# Design review: a nanobody against an AsnC-family transcriptional regulator

The target was a transcriptional regulator of the AsnC family from Paracoccaceae, possibly one domain of the full protein. The binder was a nanobody, a single antibody domain that reaches its target mainly through three loops, CDR1 to CDR3. Structures and outcomes alike were computed, not measured: a structure prediction model's scoring of each interface decided how a mutant fared. Whether any of these proteins really binds is unknown.

Target sequence: MNCVFVQFRCIPGTTYDVAAAIYDREVVSELYSTSGEYDLIAKVYIPEGEDVGHYLTENLFDVPGISRTLTTMTFKAF

Starting nanobody: QVQLVESGGGSVQAGGSLRLSCAASGYLSDDYIVGWFRQAPGKEREGVAALRTRRGRTYYADSVKGRFTVSLDNAKNTVYLQMNSLKPEDTALYYCAARELRILSYSGYEIKYYWGQGTQVTVSA

Structure prediction before any mutation:
Amino acid sequence: MNCVFVQFRCIPGTTYDVAAAIYDREVVSELYSTSGEYDLIAKVYIPEGEDVGHYLTENLFDVPGISRTLTTMTFKAF
Amino acid sequence: QVQLVESGGGSVQAGGSLRLSCAASGYLSDDYIVGWFRQAPGKEREGVAALRTRRGRTYYADSVKGRFTVSLDNAKNTVYLQMNSLKPEDTALYYCAARELRILSYSGYEIKYYWGQGTQVTVSA
Repeated sequence: MNCVFVQFRCIPGTTYDVAAAIYDREVVSELYSTSGEYDLIAKVYIPEGEDVGHYLTENLFDVPGISRTLTTMTFKAF
Repeated sequence: QVQLVESGGGSVQAGGSLRLSCAASGYLSDDYIVGWFRQAPGKEREGVAALRTRRGRTYYADSVKGRFTVSLDNAKNTVYLQMNSLKPEDTALYYCAARELRILSYSGYEIKYYWGQGTQVTVSA
């Protein structure tokens, strides 16, 4: 089972609220605050048969306060 | 271009109520996020409440849960914020904001927000 990583930048002042909303969706396996250009990174397993874009939109991207996203696909775990 | 027009701000005593309106015009898809941010003097802008138009999902800041209610009138393309049990700390400039939902990116995507001009809410002790 492969995962994707999603990084989120948040409107200033909203990061903790965004993180709580993402966590409450119960679809991320791990969620961290990060330094650098982005504020949060999530590890998300995409269910078999789901479209990546649709799944992320329906479960994560409709959280208000997100100002930038970057999705990183993975292909092989070592 | 999308335009957002707020109304309904004003002054009230603590414990009072106000209802803000945000009328949207111009083109947005049928599935977008619309809601309210606020900014008090000397503070950063913060999210207050929002909803997703197609799915009906709502979001509230912890500081306003149970006191504020966001709702949508699809026929009028208007979002409302009902603010009850107002406190002095709710005093701020309230902005209506909207954004598109399609934000998947493999190279980085800056989400476009459309902002109203803001409406002042002042709550006296």

Numbering runs sequentially along each chain, not by an antibody scheme.

In the starting model, CDR3 lay along the target strand from Ser67 to Thr71, with binder Ser105, Tyr109 and Ile111 pairing backbone to backbone. CDR2 brought arginines to target Glu58 and Asp62, while its Tyr59 reached Arg25, Asp62 and Pro64. Tyr113 of CDR3 and framework residues Phe37 and Trp115 covered target Ile11. Between these areas lay the target loop from Phe61 to Ile66, a mix of greasy side chains and exposed backbone. This design was the first incumbent.

## 1. Arg99 to Lys

The substitution was at Arg99 in CDR3. The mutant was far inferior by the score, and the starting design stayed the incumbent. Arg99's side chain had hydrogen-bonded to the backbone of target Phe61 and Val63. With Lys99 the model gave no dependable placement, so its contacts cannot be compared. Keeping the positive charge was evidently not enough, perhaps because lysine offers fewer hydrogen-bonding groups than arginine.

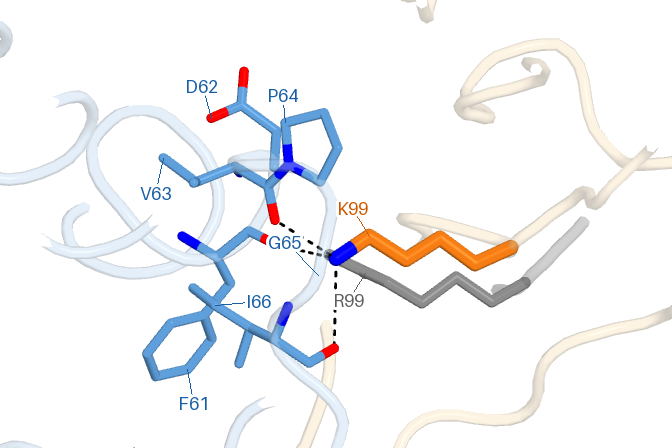
Arg99 to Lys beside target Phe61, Asp62, Val63, Pro64, Gly65 and Ile66, with the old side chain gray, the new one orange and the target blue. These views use one predicted model apiece and draw its polar contacts as dashes; the text counts only contacts that most of the models share.

## 2. Tyr59 to Asp with Ile103 to Phe

This mutant paired a CDR2 substitution, Tyr59 to Asp, with a CDR3 one, Ile103 to Phe. Predicted binding was reduced, and the incumbent was kept. Tyr59 had hydrogen-bonded to target Arg25 and Asp62 and packed against Asp62, Val63 and Pro64. Asp59 formed a salt bridge with Arg25 but kept only the Pro64 packing. Phe103 made only weak contact with Phe61 and Thr69, where Ile103 had packed. The smaller, charged Asp59 probably cost useful surface, though the pair cannot be separated.

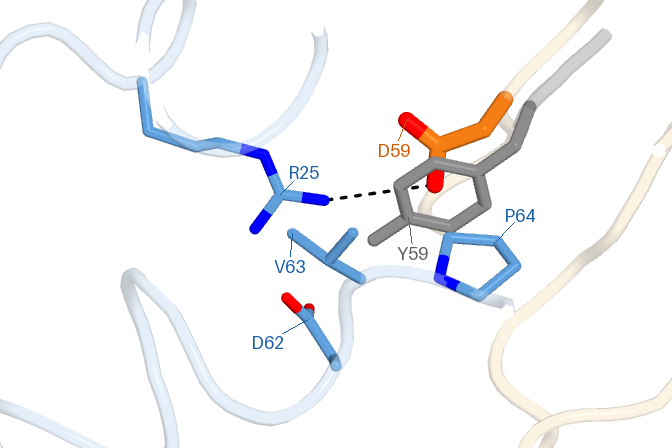
Tyr59 to Asp, with target Arg25, Asp62, Val63 and Pro64.

## 3. Tyr109 to His with Ile111 to Met

Both substitutions fell in CDR3, on the stretch pairing with the target strand: Tyr109 to His and Ile111 to Met. The mutant was superior by the score and became the incumbent. Both residues kept their backbone pairing, with Thr69 and Ser67. Met111 still packed on Ile66 and Ser67, and exchanged Arg68 for Phe61. Ile103 lost its contacts with Phe61 and Thr69. Methionine's flexible side chain may have suited the greasy Phe61, but the gain belongs to the pair.

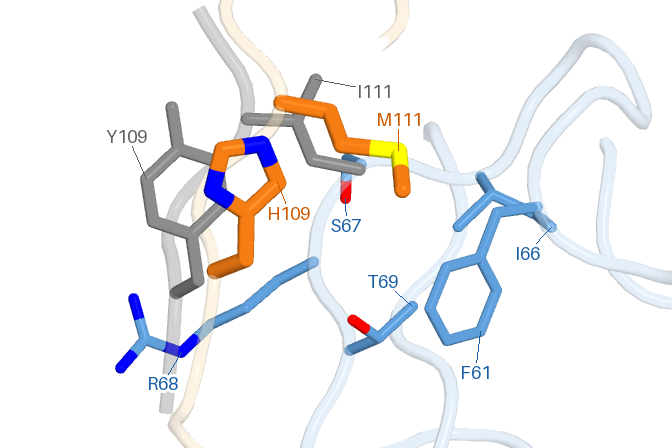
Tyr109 to His and Ile111 to Met, with target Phe61, Ile66, Ser67, Arg68 and Thr69.

## 4. Arg55 to Asn with Leu101 to Ile

Here Arg55 in CDR2 became Asn and Leu101 in CDR3 became Ile. Predicted affinity increased, and the mutant replaced the incumbent. On paper it had lost contacts: Arg55 had made a salt bridge with target Glu58, whereas Asn55 touched nothing steadily. Leu101 had packed on Thr57, Phe61 and Asp62; Ile101 kept only Asp62. These contacts do not explain the improvement, nor do they show which substitution brought it.

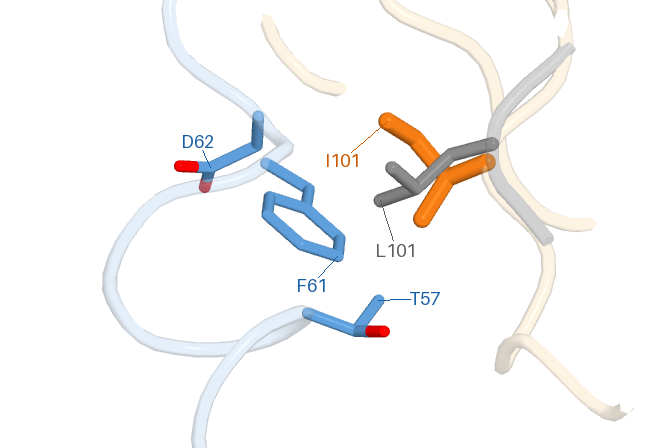
Leu101 to Ile, with target Thr57, Phe61 and Asp62.

## 5. Tyr106 to Ser with Gly108 to Glu

Two CDR3 residues changed, Tyr106 to Ser and Gly108 to Glu. The pair was expected to help binding, and the mutant became the incumbent. Neither Tyr106 nor Ser106 held a steady target contact. Gly108 had only grazed Thr69 and Leu70, while Glu108 formed a salt bridge with Arg68 and packed on Leu70. Neighboring Ser107 also gained backbone pairing with Thr71. The new opposite-charge contact is a plausible contributor, but the substitutions were not tested apart.

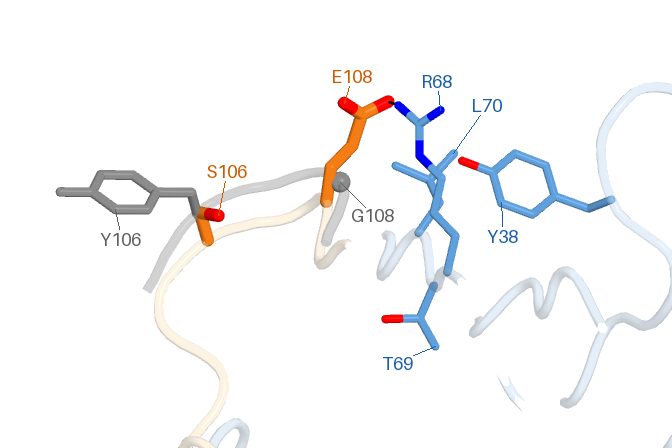
Tyr106 to Ser and Gly108 to Glu, with target Tyr38, Arg68, Thr69 and Leu70.

## 6. Arg52 to Phe with Ile103 to Tyr

The substitutions were Arg52 to Phe in CDR2 and Ile103 to Tyr in CDR3. Predicted binding was reduced severely, so the incumbent stood. Arg52 had formed salt bridges with target Glu58 and Asp62; Phe52 only packed on Asp62. Tyr103 actually gained, adding Thr57 and Glu58 to the His54 contact of Ile103. Placing a neutral ring between two acids, and losing both salt bridges, likely outweighed those additions.

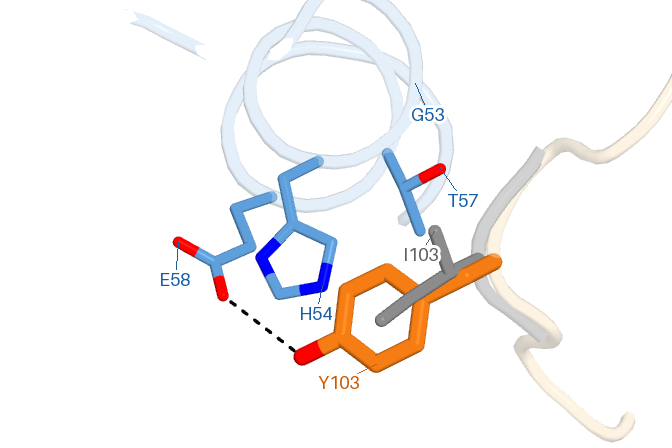
Ile103 to Tyr, with target Gly53, His54, Thr57 and Glu58.

## 7. Glu108 to Gly with Met111 to Ile

In CDR3, Glu108 was returned to Gly and Met111 to Ile. The mutant was inferior by the score and was not carried forward. Gly108 lost the salt bridge with target Arg68 and the packing on Leu70. Ile111 kept its backbone pairing with Ser67 and its packing on Ile66 and Ser67, but no longer reached Phe61. Both changes removed side-chain contact, which fits the decline without dividing the blame.

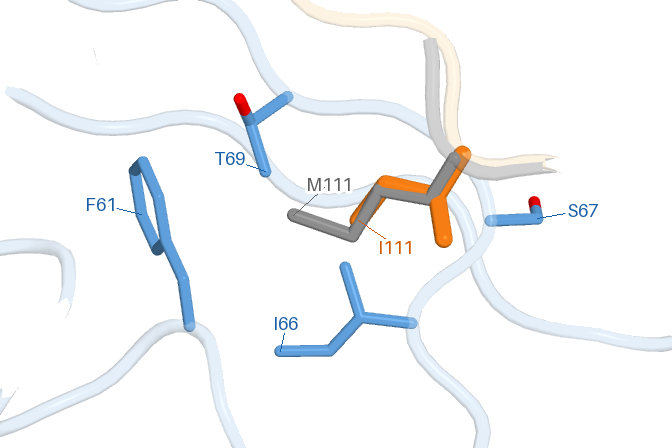
Met111 to Ile, with target Phe61, Ile66, Ser67 and Thr69.

## 8. Ile103 to Phe with Tyr113 to His

This CDR3 mutant combined Ile103 to Phe with Tyr113 to His. Its predicted affinity decreased, leaving the incumbent in place. Phe103 held the His54 contact and added Gly53. Tyr113 had packed on target Ile11, Gly65, Ile66 and Ser67, with side-chain hydrogen bonds to the backbone of Gly65 and Ile66. His113 kept only the packing on Ile11 and Ser67. The lost hydrogen bonds and smaller surface at 113 are the likelier cause.

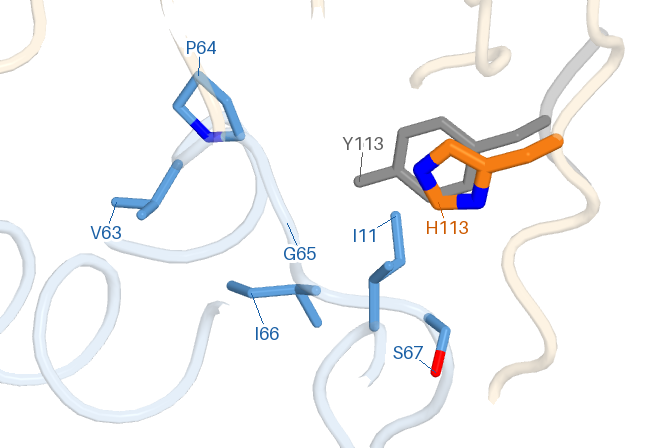
Tyr113 to His, with target Ile11, Val63, Pro64, Gly65, Ile66 and Ser67.

## 9. Glu108 to Asp

A single CDR3 substitution shortened Glu108 to Asp. Predicted binding was essentially unchanged, and the incumbent was retained. Asp108 preserved the salt bridge with target Arg68 but gave up the packing on Leu70. Ile33 and Glu110 also lost packing, on Pro64 and Arg68 respectively. The shared negative charge probably matters more here than the extra length of glutamate.

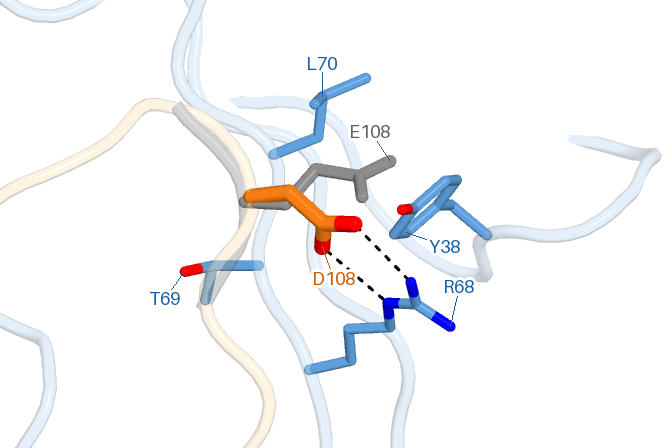
Glu108 to Asp, with target Tyr38, Arg68, Thr69 and Leu70.

## 10. Arg52 to Lys

Arg52 in CDR2 was replaced by Lys, alone. By the score the mutant was far inferior, and the incumbent remained. Lys52 retained the salt bridges with target Glu58 and Asp62 and the packing on Asp62. Elsewhere, Arg57 lost its hydrogen bond to the backbone of Glu58, and Ile101 lost its packing on Asp62. Positive charge alone therefore seems insufficient at 52; arginine's broader, flatter charged group may be what the site needs.

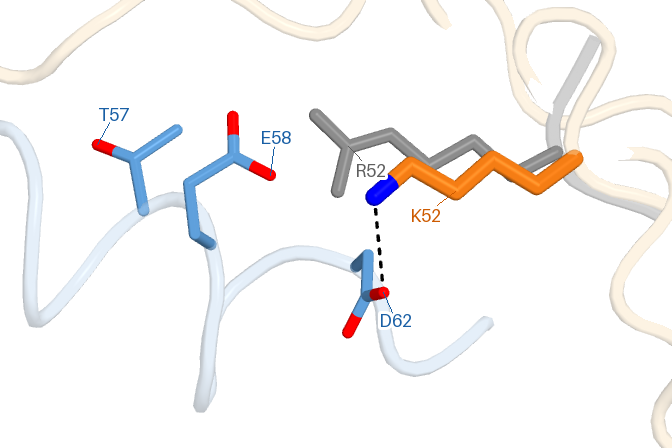
Arg52 to Lys, with target Thr57, Glu58 and Asp62.

## 11. His109 to Tyr

This substitution restored Tyr at CDR3 position 109, by itself. It was expected to hurt binding, and the incumbent with His109 was kept. Tyr109 maintained the backbone pairing with target Thr69 and even packed on Phe61. Losses appeared farther off, at Ile33, Phe37 and Ile101. The local contacts do not account for the drop, but the comparison isolates a predicted preference for His over Tyr in this background.

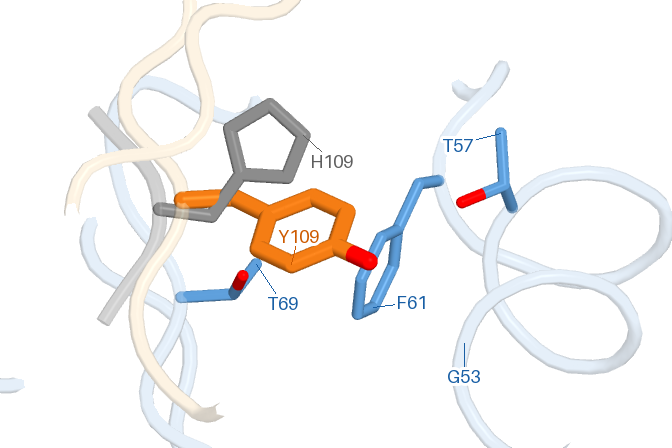
His109 to Tyr, with target Gly53, Thr57, Phe61 and Thr69.

## 12. Arg99 to Tyr

Position 99 in CDR3 was changed again, from Arg to Tyr. Predicted binding was improved, and this mutant became the incumbent. Arg99 had hydrogen-bonded to the backbone of target Phe61 and Val63; Tyr99 did so to the backbone of Asp62 instead. Ile101 regained packing on Thr57 and Phe61, and Arg52 gained a hydrogen bond to the backbone of Thr57. An uncharged aromatic with a polar end seems to suit this mixed loop.

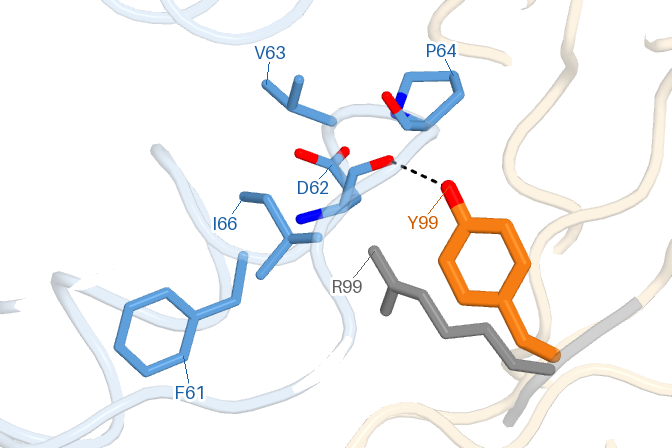
Arg99 to Tyr, with target Phe61, Asp62, Val63, Pro64 and Ile66.

## 13. Leu104 to Asn with Tyr113 to Phe

In CDR3, Leu104 became Asn and Tyr113 became Phe. The predicted loss of affinity was large, and the incumbent stood. Asn104 gained contacts that Leu104 had lacked: packing on target Phe61 and a hydrogen bond from its backbone to Thr57. Phe113 still packed on Ile11 and Ile66 but lost the hydrogen bonds to the backbone of Gly65 and Ile66. Removing tyrosine's hydroxyl probably contributed, though Asn104 may have too.

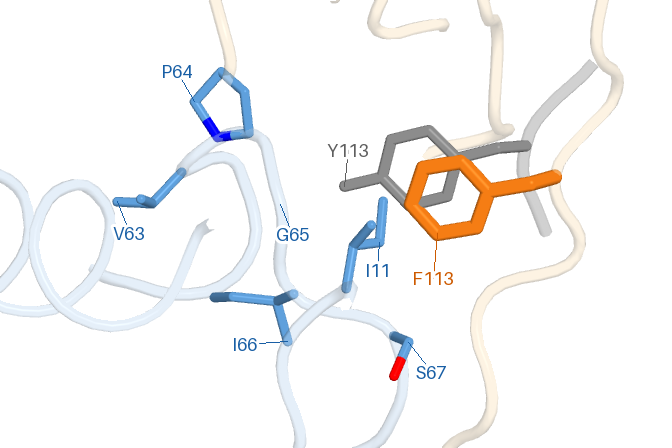
Tyr113 to Phe, with target Ile11, Val63, Pro64, Gly65, Ile66 and Ser67.

## 14. Arg52 to Ser with Glu110 to Asp

The pair joined Arg52 to Ser in CDR2 with Glu110 to Asp in CDR3. The mutant was far inferior by the score and was set aside. Arg52 had bridged to target Asp62, packed on it and hydrogen-bonded to the backbone of Thr57; Ser52 made no lasting contact. Asp110 gained a salt bridge with Arg68, where Glu110 had made only faint contact. Loss of arginine's charge and size is the likelier reason.

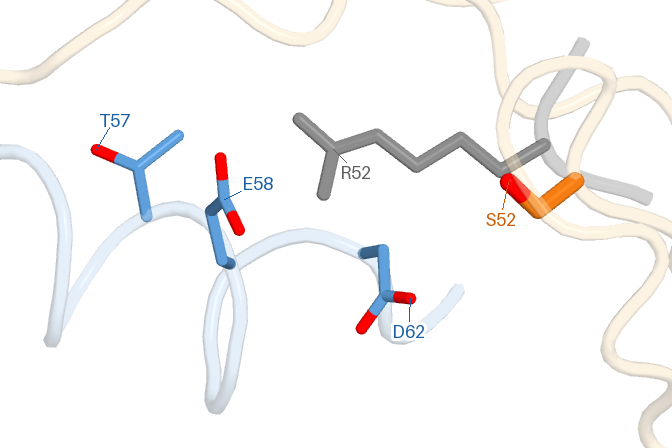
Arg52 to Ser, with target Thr57, Glu58 and Asp62.

## 15. Ser107 to Thr

Ser107 in CDR3 was changed to Thr. Predicted affinity held level, so the incumbent was not replaced. Both residues paired through their backbone with target Thr71, and no other contact shifted. Because the interaction did not depend on the side chain, the added methyl group probably had little to influence.

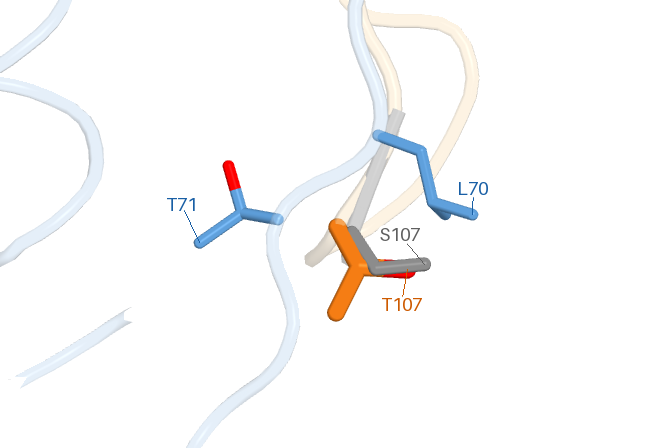
Ser107 to Thr, with target Leu70 and Thr71.

## 16. Arg57 to Thr with Tyr99 to Leu

Arg57 in CDR2 became Thr, and Tyr99 in CDR3 became Leu. Predicted binding was reduced, and the incumbent stayed. Arg57 had formed a salt bridge with target Asp62, hydrogen-bonded to the backbone of Glu58 and packed on Arg25, despite the like charge there. Thr57 held none of these contacts. Leu99 lost the hydrogen bond to Asp62's backbone and only brushed Pro64. Lost polar contacts fit the result at both positions.

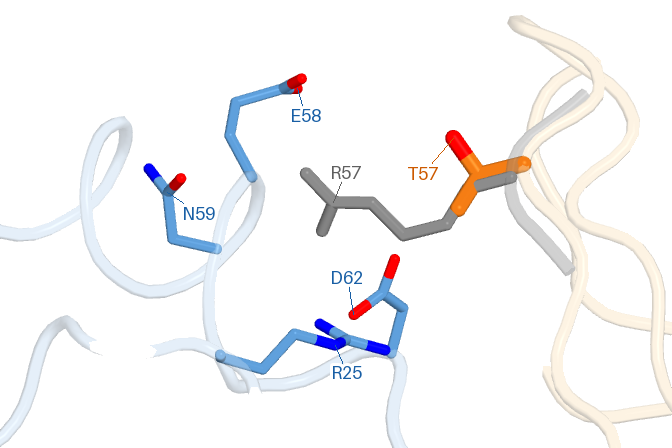
Arg57 to Thr, with target Arg25, Glu58, Asn59 and Asp62.

## 17. Ile101 to Val with Met111 to Ile

These CDR3 substitutions trimmed Ile101 to Val and changed Met111 to Ile. The mutant was inferior by the score, and the incumbent was kept. Val101 packed only on target Thr57, losing Phe61 and Asp62. Ile111 again kept Ile66, Ser67 and its backbone pairing but lost Phe61. Reduced greasy contact with Phe61 is a reasonable explanation, shared by both positions.

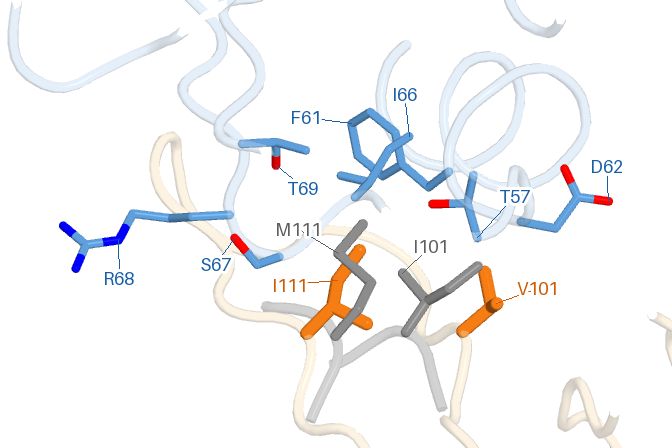
Ile101 to Val and Met111 to Ile, with target Thr57, Phe61, Asp62, Ile66, Ser67, Arg68 and Thr69.

## 18. Tyr99 to Leu with Tyr113 to Asp

Two CDR3 tyrosines were replaced, Tyr99 by Leu and Tyr113 by Asp. The combination was expected to hurt binding badly, and the incumbent remained. Leu99 packed on target Pro64 but lost the hydrogen bond to Asp62's backbone. Asp113 held no steady contact, abandoning Ile11, Gly65 and Ile66. A small charged residue is a poor substitute for an aromatic one beside Ile11, which probably explains part of the fall.

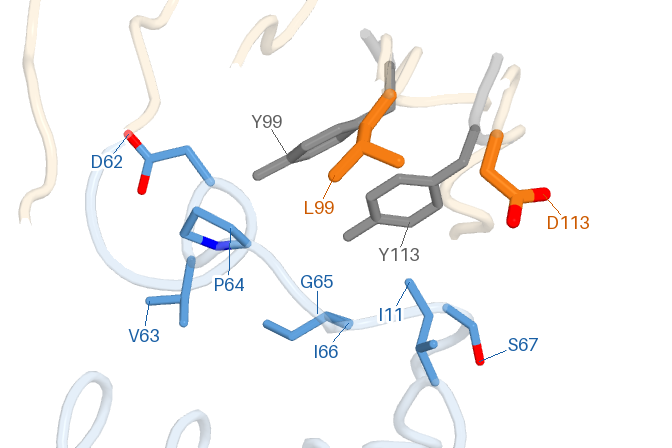
Tyr99 to Leu and Tyr113 to Asp, with target Ile11, Asp62, Val63, Pro64, Gly65, Ile66 and Ser67.

## 19. Arg52 to Tyr with Tyr99 to Arg

The last mutant carried Arg52 to Tyr in CDR2 and Tyr99 to Arg in CDR3. Its predicted affinity decreased greatly, and the incumbent was unchanged. Tyr52 packed on target Asp62 but lost the salt bridge and the hydrogen bond to Thr57's backbone. Arg99 recovered its hydrogen bonds to the backbone of Phe61 and Val63. Arg54 also lost its salt bridge with Glu58. Weakened charge pairing in CDR2 probably dominated.

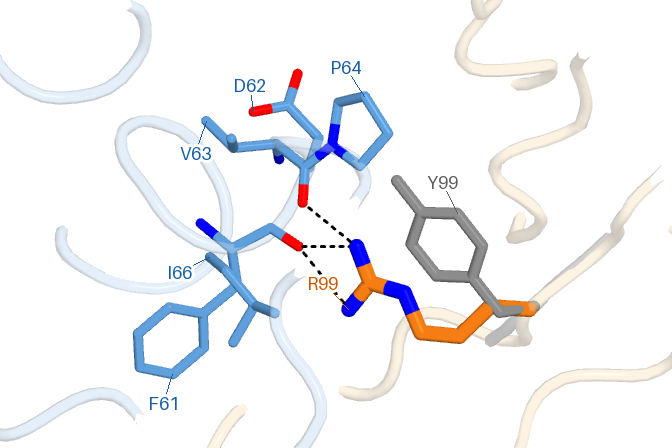
Tyr99 to Arg, with target Phe61, Asp62, Val63, Pro64 and Ile66.

## The best design

The overall best was the incumbent established by Arg99 to Tyr. It also carried His109, Met111, Asn55, Ile101, Ser106 and Glu108, and was far superior to the starting design by the score.

Final nanobody: QVQLVESGGGSVQAGGSLRLSCAASGYLSDDYIVGWFRQAPGKEREGVAALRTRNGRTYYADSVKGRFTVSLDNAKNTVYLQMNSLKPEDTALYYCAAYEIRILSSSEHEMKYYWGQGTQVTVSA

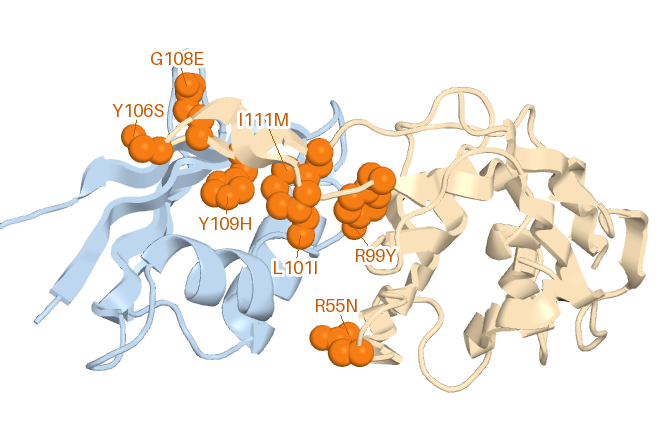
The whole final complex, with the target pale blue, the binder pale orange and the side chains that differ from the start as orange spheres.

## What this target wants from a binder

The predictions favor arginine at position 52, facing target Glu58 and Asp62. Lysine alone was far inferior there, and Phe, Ser and Tyr each appeared in far inferior pairs. Keeping Arg57 near Asp62 also looks prudent, though its replacement was tested only alongside another change.

Along the loop from Phe61 to Ile66, they favor side chains that combine greasy surface with hydrogen bonding. Tyrosine was preferred to arginine at 99, while Leu99 appeared only in losing pairs. Tyr113 should be kept: His, Phe and Asp all accompanied losses, and all lost its hydrogen bonds to Gly65 and Ile66.

Against the strand from Ser67 to Thr71, backbone pairing should be preserved. His109 was favored over Tyr, and an acid at 108 suits Arg68, with Glu and Asp about equal. Ser107 tolerated Thr. Met111 and Ile101 are sensible choices for reaching Phe61, but their individual effects remain unresolved.

The main things to avoid are neutral replacements at 52, the assumption that lysine can stand in for arginine, and loss of tyrosine's polar end at 113. Larger aromatics at 103 never appeared in a winning mutant, although they were always paired with other changes. Added contacts alone were a poor guide: some mutants gained them and still lost predicted affinity.